User: The target is a YlxR domain-containing protein from Actinomycetes.

Target sequence: MSGRTHARVCPERTCVGCRERAAKSDLLRIVVIEGECVPDDRGTLPGRGAYVHPALVCFDLAVRRRAFPRAFRAQGPLDTAAARRYVEQAAP

Starting antibody Fv, numbered sequentially along each chain: VH: QVQLVQSGAEVKKPGASVKVSCKAFGYTFTNYFIHWVRQAPGQGLEWVGWINPNSGDTNYAQKFQGRVTMTRDTSISTAYMELSRLRSDDTAVYYCARLLSSDSDDHIWGQGTMVTVSS VL: DIQMTQSPSSVSASVGDRVTIACRASESIDYYLNWYQQRPGKAPQLLIYAASNLASGVPSRFSGSGSGTDFTLTINSLQPEDFATYYCQQNYSSPATFGGGTKLEIK

Modelled complex:
Amino acid sequence: MSGRTHARVCPERTCVGCRERAAKSDLLRIVVIEGECVPDDRGTLPGRGAYVHPALVCFDLAVRRRAFPRAFRAQGPLDTAAARRYVEQAAP
Amino acid sequence: QVQLVQSGAEVKKPGASVKVSCKAFGYTFTNYFIHWVRQAPGQGLEWVGWINPNSGDTNYAQKFQGRVTMTRDTSISTAYMELSRLRSDDTAVYYCARLLSSDSDDHIWGQGTMVTVSS
Amino acid sequence: DIQMTQSPSSVSASVGDRVTIACRASESIDYYLNWYQQRPGKAPQLLIYAASNLASGVPSRFSGSGSGTDFTLTINSLQPEDFATYYCQQNYSSPATFGGGTKLEIK
């Protein structure tokens, strides 16, 4: 009896803003560095990542729902300003 | 102070190319996207595309796909927009801009570059 | 692409008048709408963001309202420096799209 191997053609993640699943390639990875949410558009930064649609509606919803402190298990406030600026510019 | 300074006016014939420069002053160039927006004489504003100076990634309006190339040189804090196969309806003022909404002075425009395409 | 329709295309008014300019999106853009002012021969300047928030340094005689598809810019008690062209712009989705503009002229 042979085993079955299944690999995803397109890995998925959950958007922490709207809570919908999407292809990882359609989402922006956010990491935390020294209390700051940092956009990781190339997927190269170390650490735990949170994923959000690169649209202001999803980003602002994630902030309002406190999704980033929860995802990163943060003990204090996180600065989201740089990540928000990135999303706003990328969405025009 | 923060500003974007563009290259001077250009006069071109149909079929030529034009390359407009946009030099940034007073901020960390790689931290902010540069958008390009054009305005034909007496007409409205039309978004052309953006470049992320940090990565070099670009996004172009479909209308310009295949004719526009946006580049940057981070060593001189300068973005470029090149438009090829020019035609008379490409005559416009071309602006570079940081298009951010604001809690601060994040929203800035260059002075514009007039490109005239005449046969 | 999201189409932005402005009306009227032009309006003639006097100093002291109240003017209302409309902008309609072809699909819902929530509150992600900006207003720009462009004086003759100058680059555009941000006037209002997120439908109703005044940009820094913008006088209180300007106000914006609306959500979804229908938006308005209101100018109370026009001043001489307000004679310009006004544009709406959605930043809900790529590509960014602008309304056709409303030229406000002195009567």

Reply: Every structure and outcome here comes from a computational prediction, not an assay.

User: The first step is light-chain A96->I, in CDR-L3, where alanine rests against target P92. Does the variant outperform the starting sequence at binding?

Reply: No, it is predicted to underperform badly, and the mutation is dropped. No reliable complex emerges, perhaps because branched isoleucine needs more room than the target's terminal proline leaves.

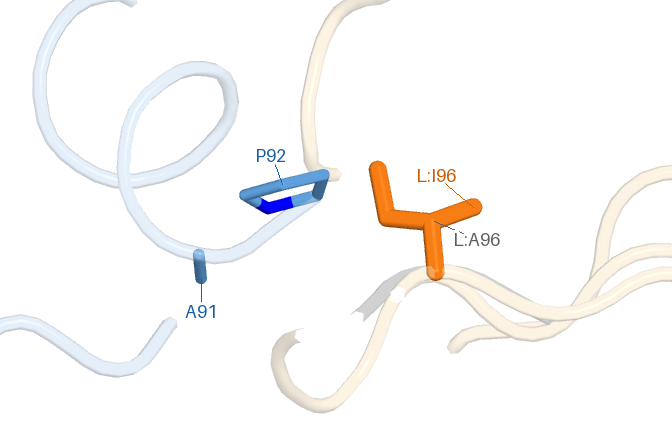
Light-chain A96->I overlaid on the earlier pose, with the old side chain gray, the new one orange, and target A91 and P92 blue. Only one of the repeated predictions is pictured each time, with dashes for its possible hydrogen bonds; a bond that most other predictions lack is treated as absent in the text.

User: Heavy-chain S55, in CDR-H2, grazes target D41. Does S55->K reduce the antibody's hold?

Reply: Yes, the predicted hold is greatly reduced, so serine stays. The antibody cannot be placed with confidence. Lysine could complement the aspartate's charge, but may be too long for this spot.

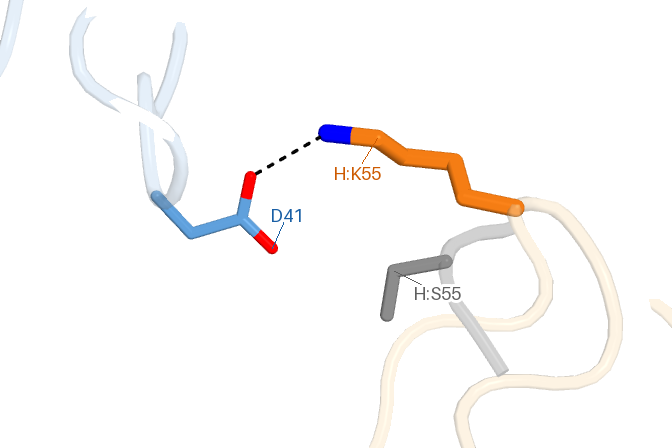
Heavy-chain S55->K beside target D41.

User: Light-chain N91, in CDR-L3, lightly touches target L56, E88, A91 and P92. Would N91->G bind more weakly or more strongly?

Reply: More strongly, the prediction says, and this becomes the parent sequence. Glycine only brushes target A91 and P92, but heavy-chain S55 and D57 gain contacts with target D41, and heavy-chain L99 with P92. Heavy-chain W47, L100 and S101 each give up a contact. Removing the side chain probably lets the interface settle differently.

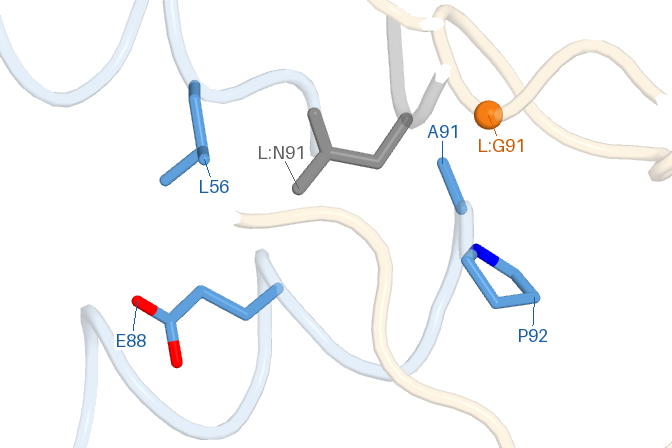
Light-chain N91->G among target L56, E88, A91 and P92.

User: Heavy-chain S101, in CDR-H3, shares a backbone hydrogen bond with target E88 and lies against P92. Does S101->V lose or gain affinity?

Reply: It loses a great deal of predicted affinity and is discarded. The binding mode becomes uncertain; valine's branching may disturb the close approach of the two backbones.

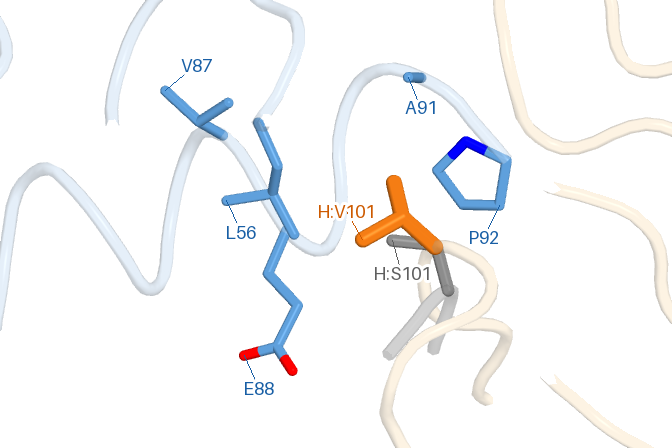
Heavy-chain S101->V near target V87, E88 and P92.

User: Light-chain S93 skims target A91, and light-chain A96 meets target P92. True or false: with S93->Y and A96->Y, the antibody binds less well than the parent sequence.

Reply: True, far less well in the prediction, with no dependable pose. Neither is kept. Crowding at light-chain 96 would fit the isoleucine result, though either tyrosine could be responsible.

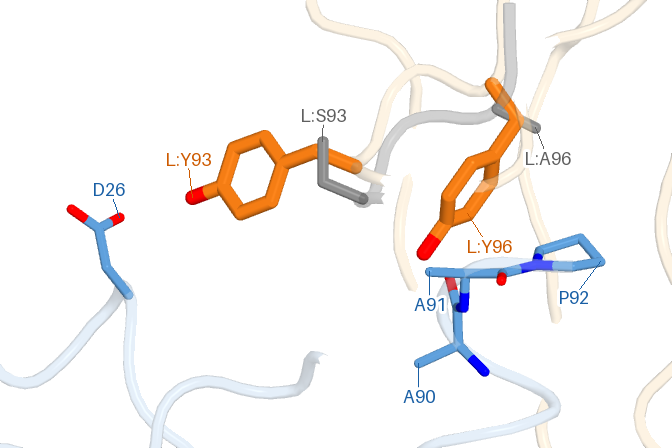
Light-chain S93->Y and A96->Y on the earlier pose, with target D26, A90, A91 and P92.

User: Light-chain Y32, in CDR-L1, leans on target L56, while light-chain G91 brushes target A91 and P92. How would binding shift with Y32->V and G91->M?

Reply: It is expected to weaken sharply, so the parent sequence stands. No clear arrangement is found. Losing the ring, filling the space beside glycine, or both could explain it.

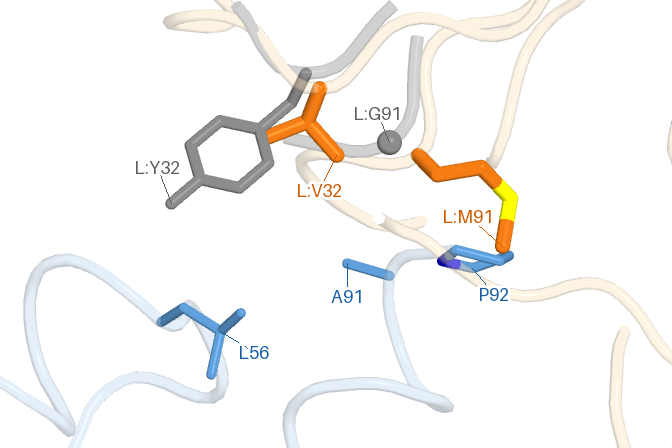
Light-chain Y32->V and G91->M on the earlier pose, with target L56, A91 and P92.

User: Heavy-chain S102 just reaches target E88, and light-chain N34 just reaches target P92. Does heavy-chain S102->R with light-chain N34->M outperform the parent sequence?

Reply: No, the pair is predicted to underperform and is set aside. Arginine forms a salt bridge with target D60 but approaches positively charged R84, while methionine hardly engages P92. Repulsion may offset the bridge, or the lost amide may matter.

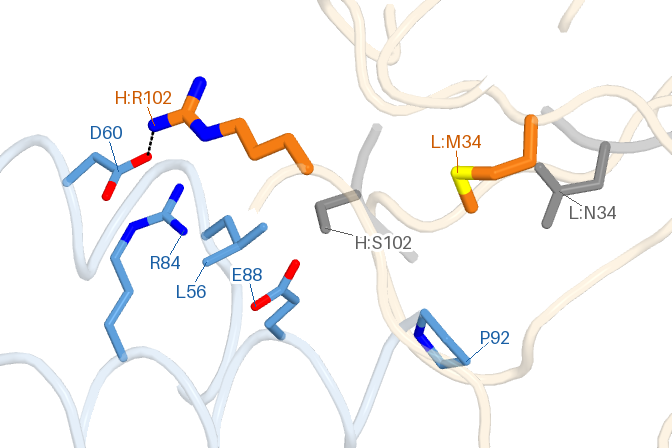
Heavy-chain S102->R and light-chain N34->M with target D60, R84, E88 and P92.

User: Heavy-chain F33, in CDR-H1, covers target Y86, Q89 and A90, and its backbone hydrogen-bonds to Q89. Light-chain Y32 contacts target L56. Does heavy-chain F33->Y with light-chain Y32->I reduce the hold?

Reply: Yes, the computed hold falls steeply, and both are dropped. With no trustworthy pose, the cause is open: the added hydroxyl may fit poorly, or isoleucine may be a poor substitute for a ring.

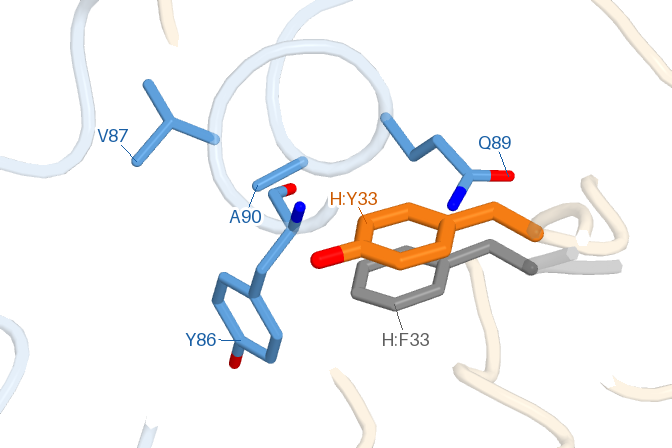
Heavy-chain F33->Y on the earlier pose, with target Y86, V87, Q89 and A90.

User: Light-chain G91 has only glancing contact with target A91 and P92. Would G91->A bind more weakly or more strongly?

Reply: Probably neither; predicted binding is roughly equal, and glycine stays. Alanine nestles against target P92, and heavy-chain S101 gains packing with target E88. There seems to be room for a methyl group, but no net benefit.

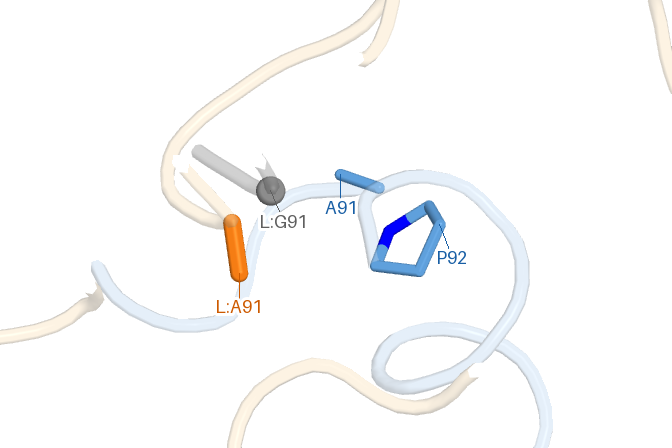
Light-chain G91->A beside target A91 and P92.

User: The next step pairs heavy-chain F33->N, at the ring covering target Y86, Q89 and A90, with light-chain Q90->I, at a residue grazing target P92. Is affinity lost or gained?

Reply: Much of the predicted affinity is lost, so neither carries forward. The model finds no convincing complex. Small, polar asparagine probably cannot replace the ring's packing, although the light-chain mutation may contribute.

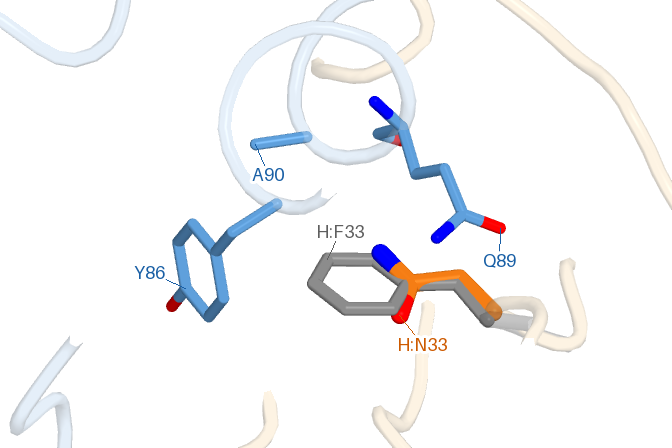
Heavy-chain F33->N on the earlier pose, with target Y86, Q89 and A90.

User: Heavy-chain N31 skims target R85 and Q89, and heavy-chain L99, in CDR-H3, presses on target P92. True or false: N31->Q with L99->Y binds less well.

Reply: True, modelled binding is far poorer, and the parent sequence is unchanged. Placement is uncertain. Tyrosine may crowd the proline, but this step cannot separate the two mutations.

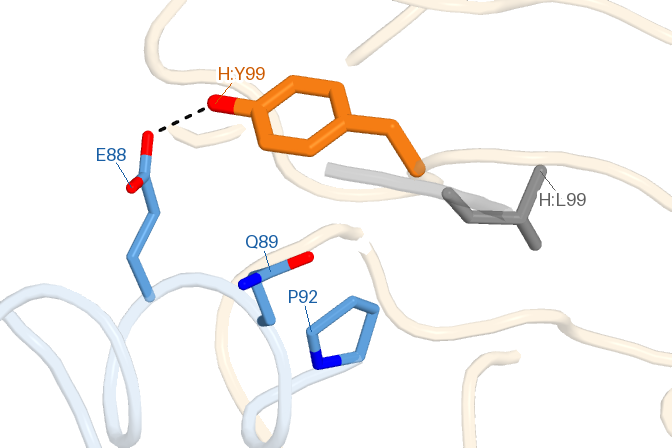
Heavy-chain L99->Y near target E88, Q89 and P92.

User: How would binding shift with heavy-chain L99->F alone, at that same contact with target P92?

Reply: It is predicted to weaken, so leucine stays. Phenylalanine still meets P92, while heavy-chain S101 shifts its packing from target P92 to E88. Heavy-chain G56 gains a backbone hydrogen bond to target R42, and heavy-chain D103 a salt bridge to target R84. These contacts do not readily explain the decline.

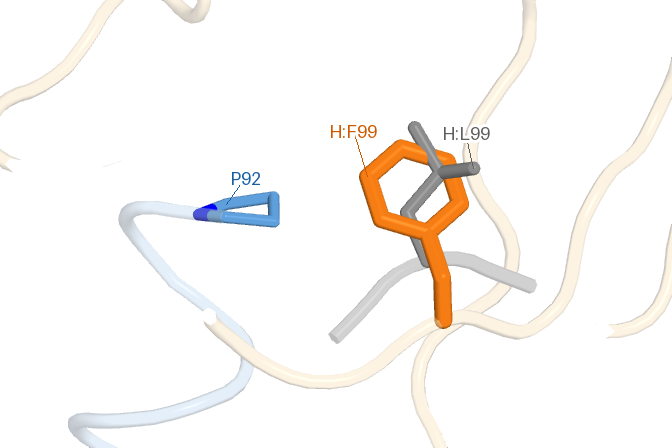
Heavy-chain L99->F beside target P92.

User: Neighboring heavy-chain L100 sits against target Q89. Does L100->V outperform the parent sequence?

Reply: Yes, it outperforms in the prediction and becomes the parent sequence. Valine keeps the Q89 contact, and heavy-chain S101 adds packing against target E88. The shorter side chain may let CDR-H3 lie closer to the target helix.

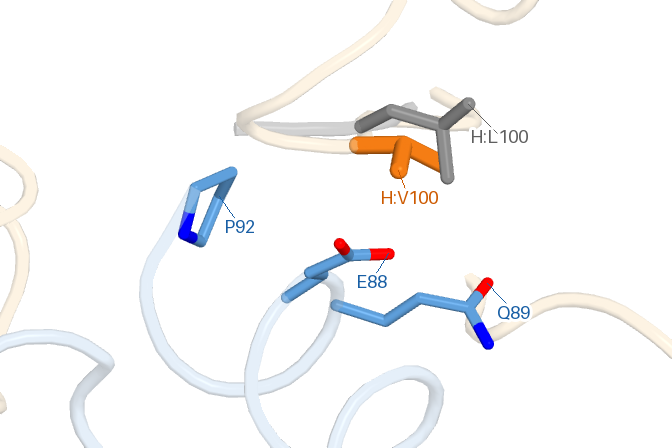
Heavy-chain L100->V with target E88, Q89 and P92.

User: Light-chain Y32 still leans on target L56. Does Y32->I by itself reduce the hold?

Reply: Yes, the predicted hold is reduced, and tyrosine is retained. Isoleucine reaches L56 too, but heavy-chain S101 loses its packing with target E88. The broad ring may seat the target better than a branched aliphatic group does.

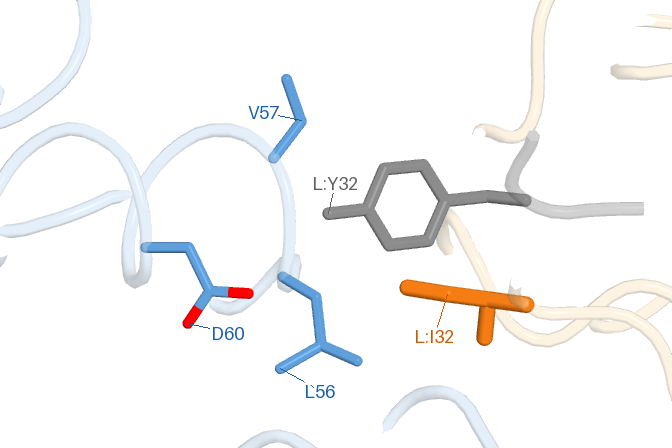
Light-chain Y32->I near target L56, V57 and D60.

User: Heavy-chain N31 now hydrogen-bonds through its backbone to target Q89. Heavy-chain D57, in CDR-H2, touches target R42 and the similarly charged D41. Would N31->E with D57->N bind more weakly or more strongly?

Reply: More strongly, by prediction, and both join the parent sequence. Glutamate preserves the backbone bond. Asparagine keeps the packing and hydrogen-bonds to the backbone of target D41, though heavy-chain S55 loses a bond to target R42. Relief of charge repulsion is a plausible reason, but neither mutation is tested alone.

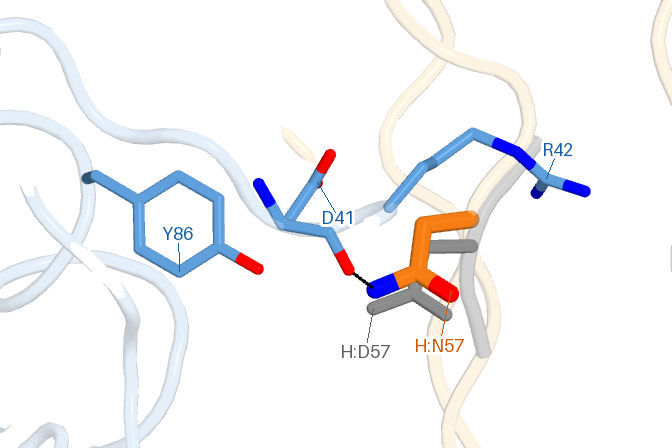
Heavy-chain D57->N with target D41, R42 and Y86.

User: Heavy-chain F33 covers target Y86, Q89 and A90, and light-chain N34 now hydrogen-bonds to the backbone of target P92. Does heavy-chain F33->W with light-chain N34->R lose or gain affinity?

Reply: It loses heavily in computed affinity and is rejected. Tryptophan keeps the ring's contacts, and light-chain A96 gains packing with target P92, but arginine loses the P92 bond. Hydrogen bonds from heavy-chain E31, W50 and S55 also vanish. Added bulk at either site may shift the target.

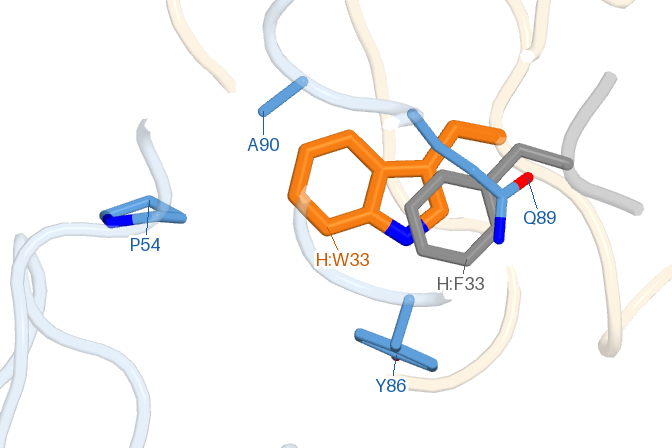
Heavy-chain F33->W among target P54, Y86, Q89 and A90.

User: Heavy-chain H35 hydrogen-bonds to the backbone of target Q89 and touches P92. Heavy-chain N57 bonds to the backbone of target D41 and touches R42. True or false: H35->Q with N57->Y binds less well.

Reply: True, predicted binding is much weaker, and neither is adopted. The pose is unresolved; disrupting either hydrogen bond could be the cause.

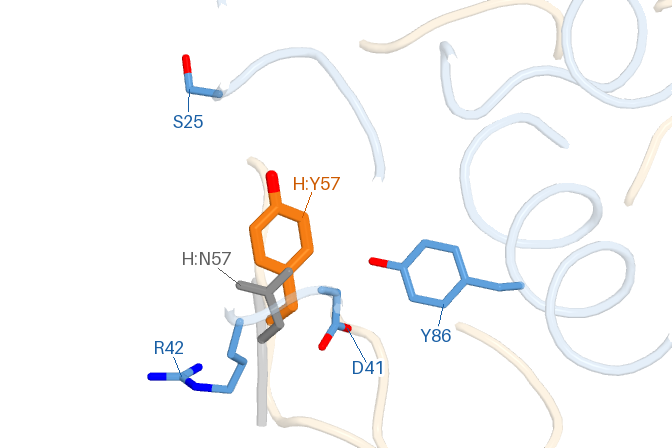
Heavy-chain N57->Y on the earlier pose, with target S25, D41, R42 and Y86.

User: Light-chain D30, in CDR-L1, makes faint contact with target V57. How would binding shift with D30->E?

Reply: It is not expected to shift, so aspartate stays. Glutamate also only grazes V57, suggesting that extra length with the same charge matters little at this edge.

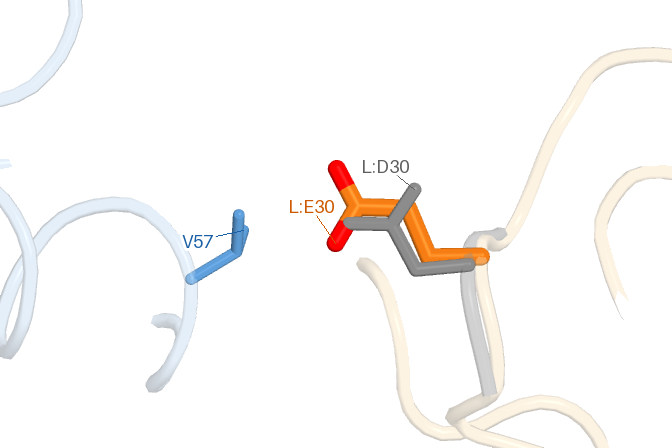
Light-chain D30->E beside target V57.

User: Which design is best overall?

Reply: The one carrying light-chain N91->G and heavy-chain N31->E, D57->N and L100->V. It is predicted to bind far better than the start, with a confidently modelled interface.

Its sequence is: VH: QVQLVQSGAEVKKPGASVKVSCKAFGYTFTEYFIHWVRQAPGQGLEWVGWINPNSGNTNYAQKFQGRVTMTRDTSISTAYMELSRLRSDDTAVYYCARLVSSDSDDHIWGQGTMVTVSS VL: DIQMTQSPSSVSASVGDRVTIACRASESIDYYLNWYQQRPGKAPQLLIYAASNLASGVPSRFSGSGSGTDFTLTINSLQPEDFATYYCQQGYSSPATFGGGTKLEIK

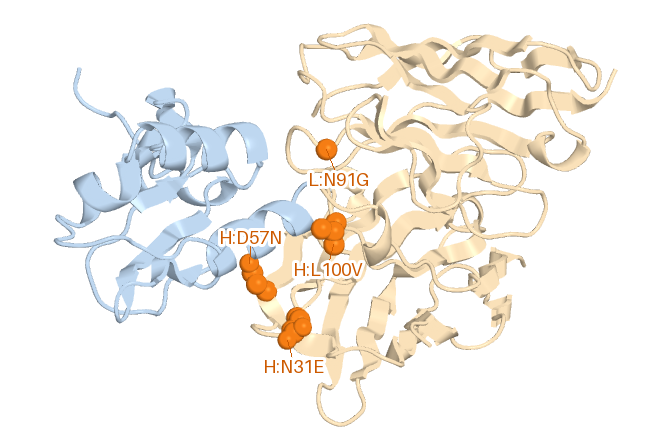
The final complex, with the target pale blue, the antibody pale orange and side chains that differ from the start as orange spheres.

User: What does this target want from a binder?

Reply: The predictions favor a close fit around the target's last helix and tail, from Y86 to P92. Heavy-chain F33 and W50 supply aromatic packing, while heavy-chain H35 and light-chain N34 and Q89 offer polar groups to the target backbone. In heavy-chain CDR-H3, they favor leucine at 99, compact valine at 100, and serines at 101 and 102 to hydrogen-bond with target E88. Light-chain 91 and 96 do best small.

On the flanks, they favor neutral, polar heavy-chain N52, S55 and N57 against the target's D41 and R42 loop, and aromatic light-chain Y32 against target L56 and V57. They argue against extra bulk around target P92, against giving up the aromatic contacts, and, more tentatively, against either charge beside target D41.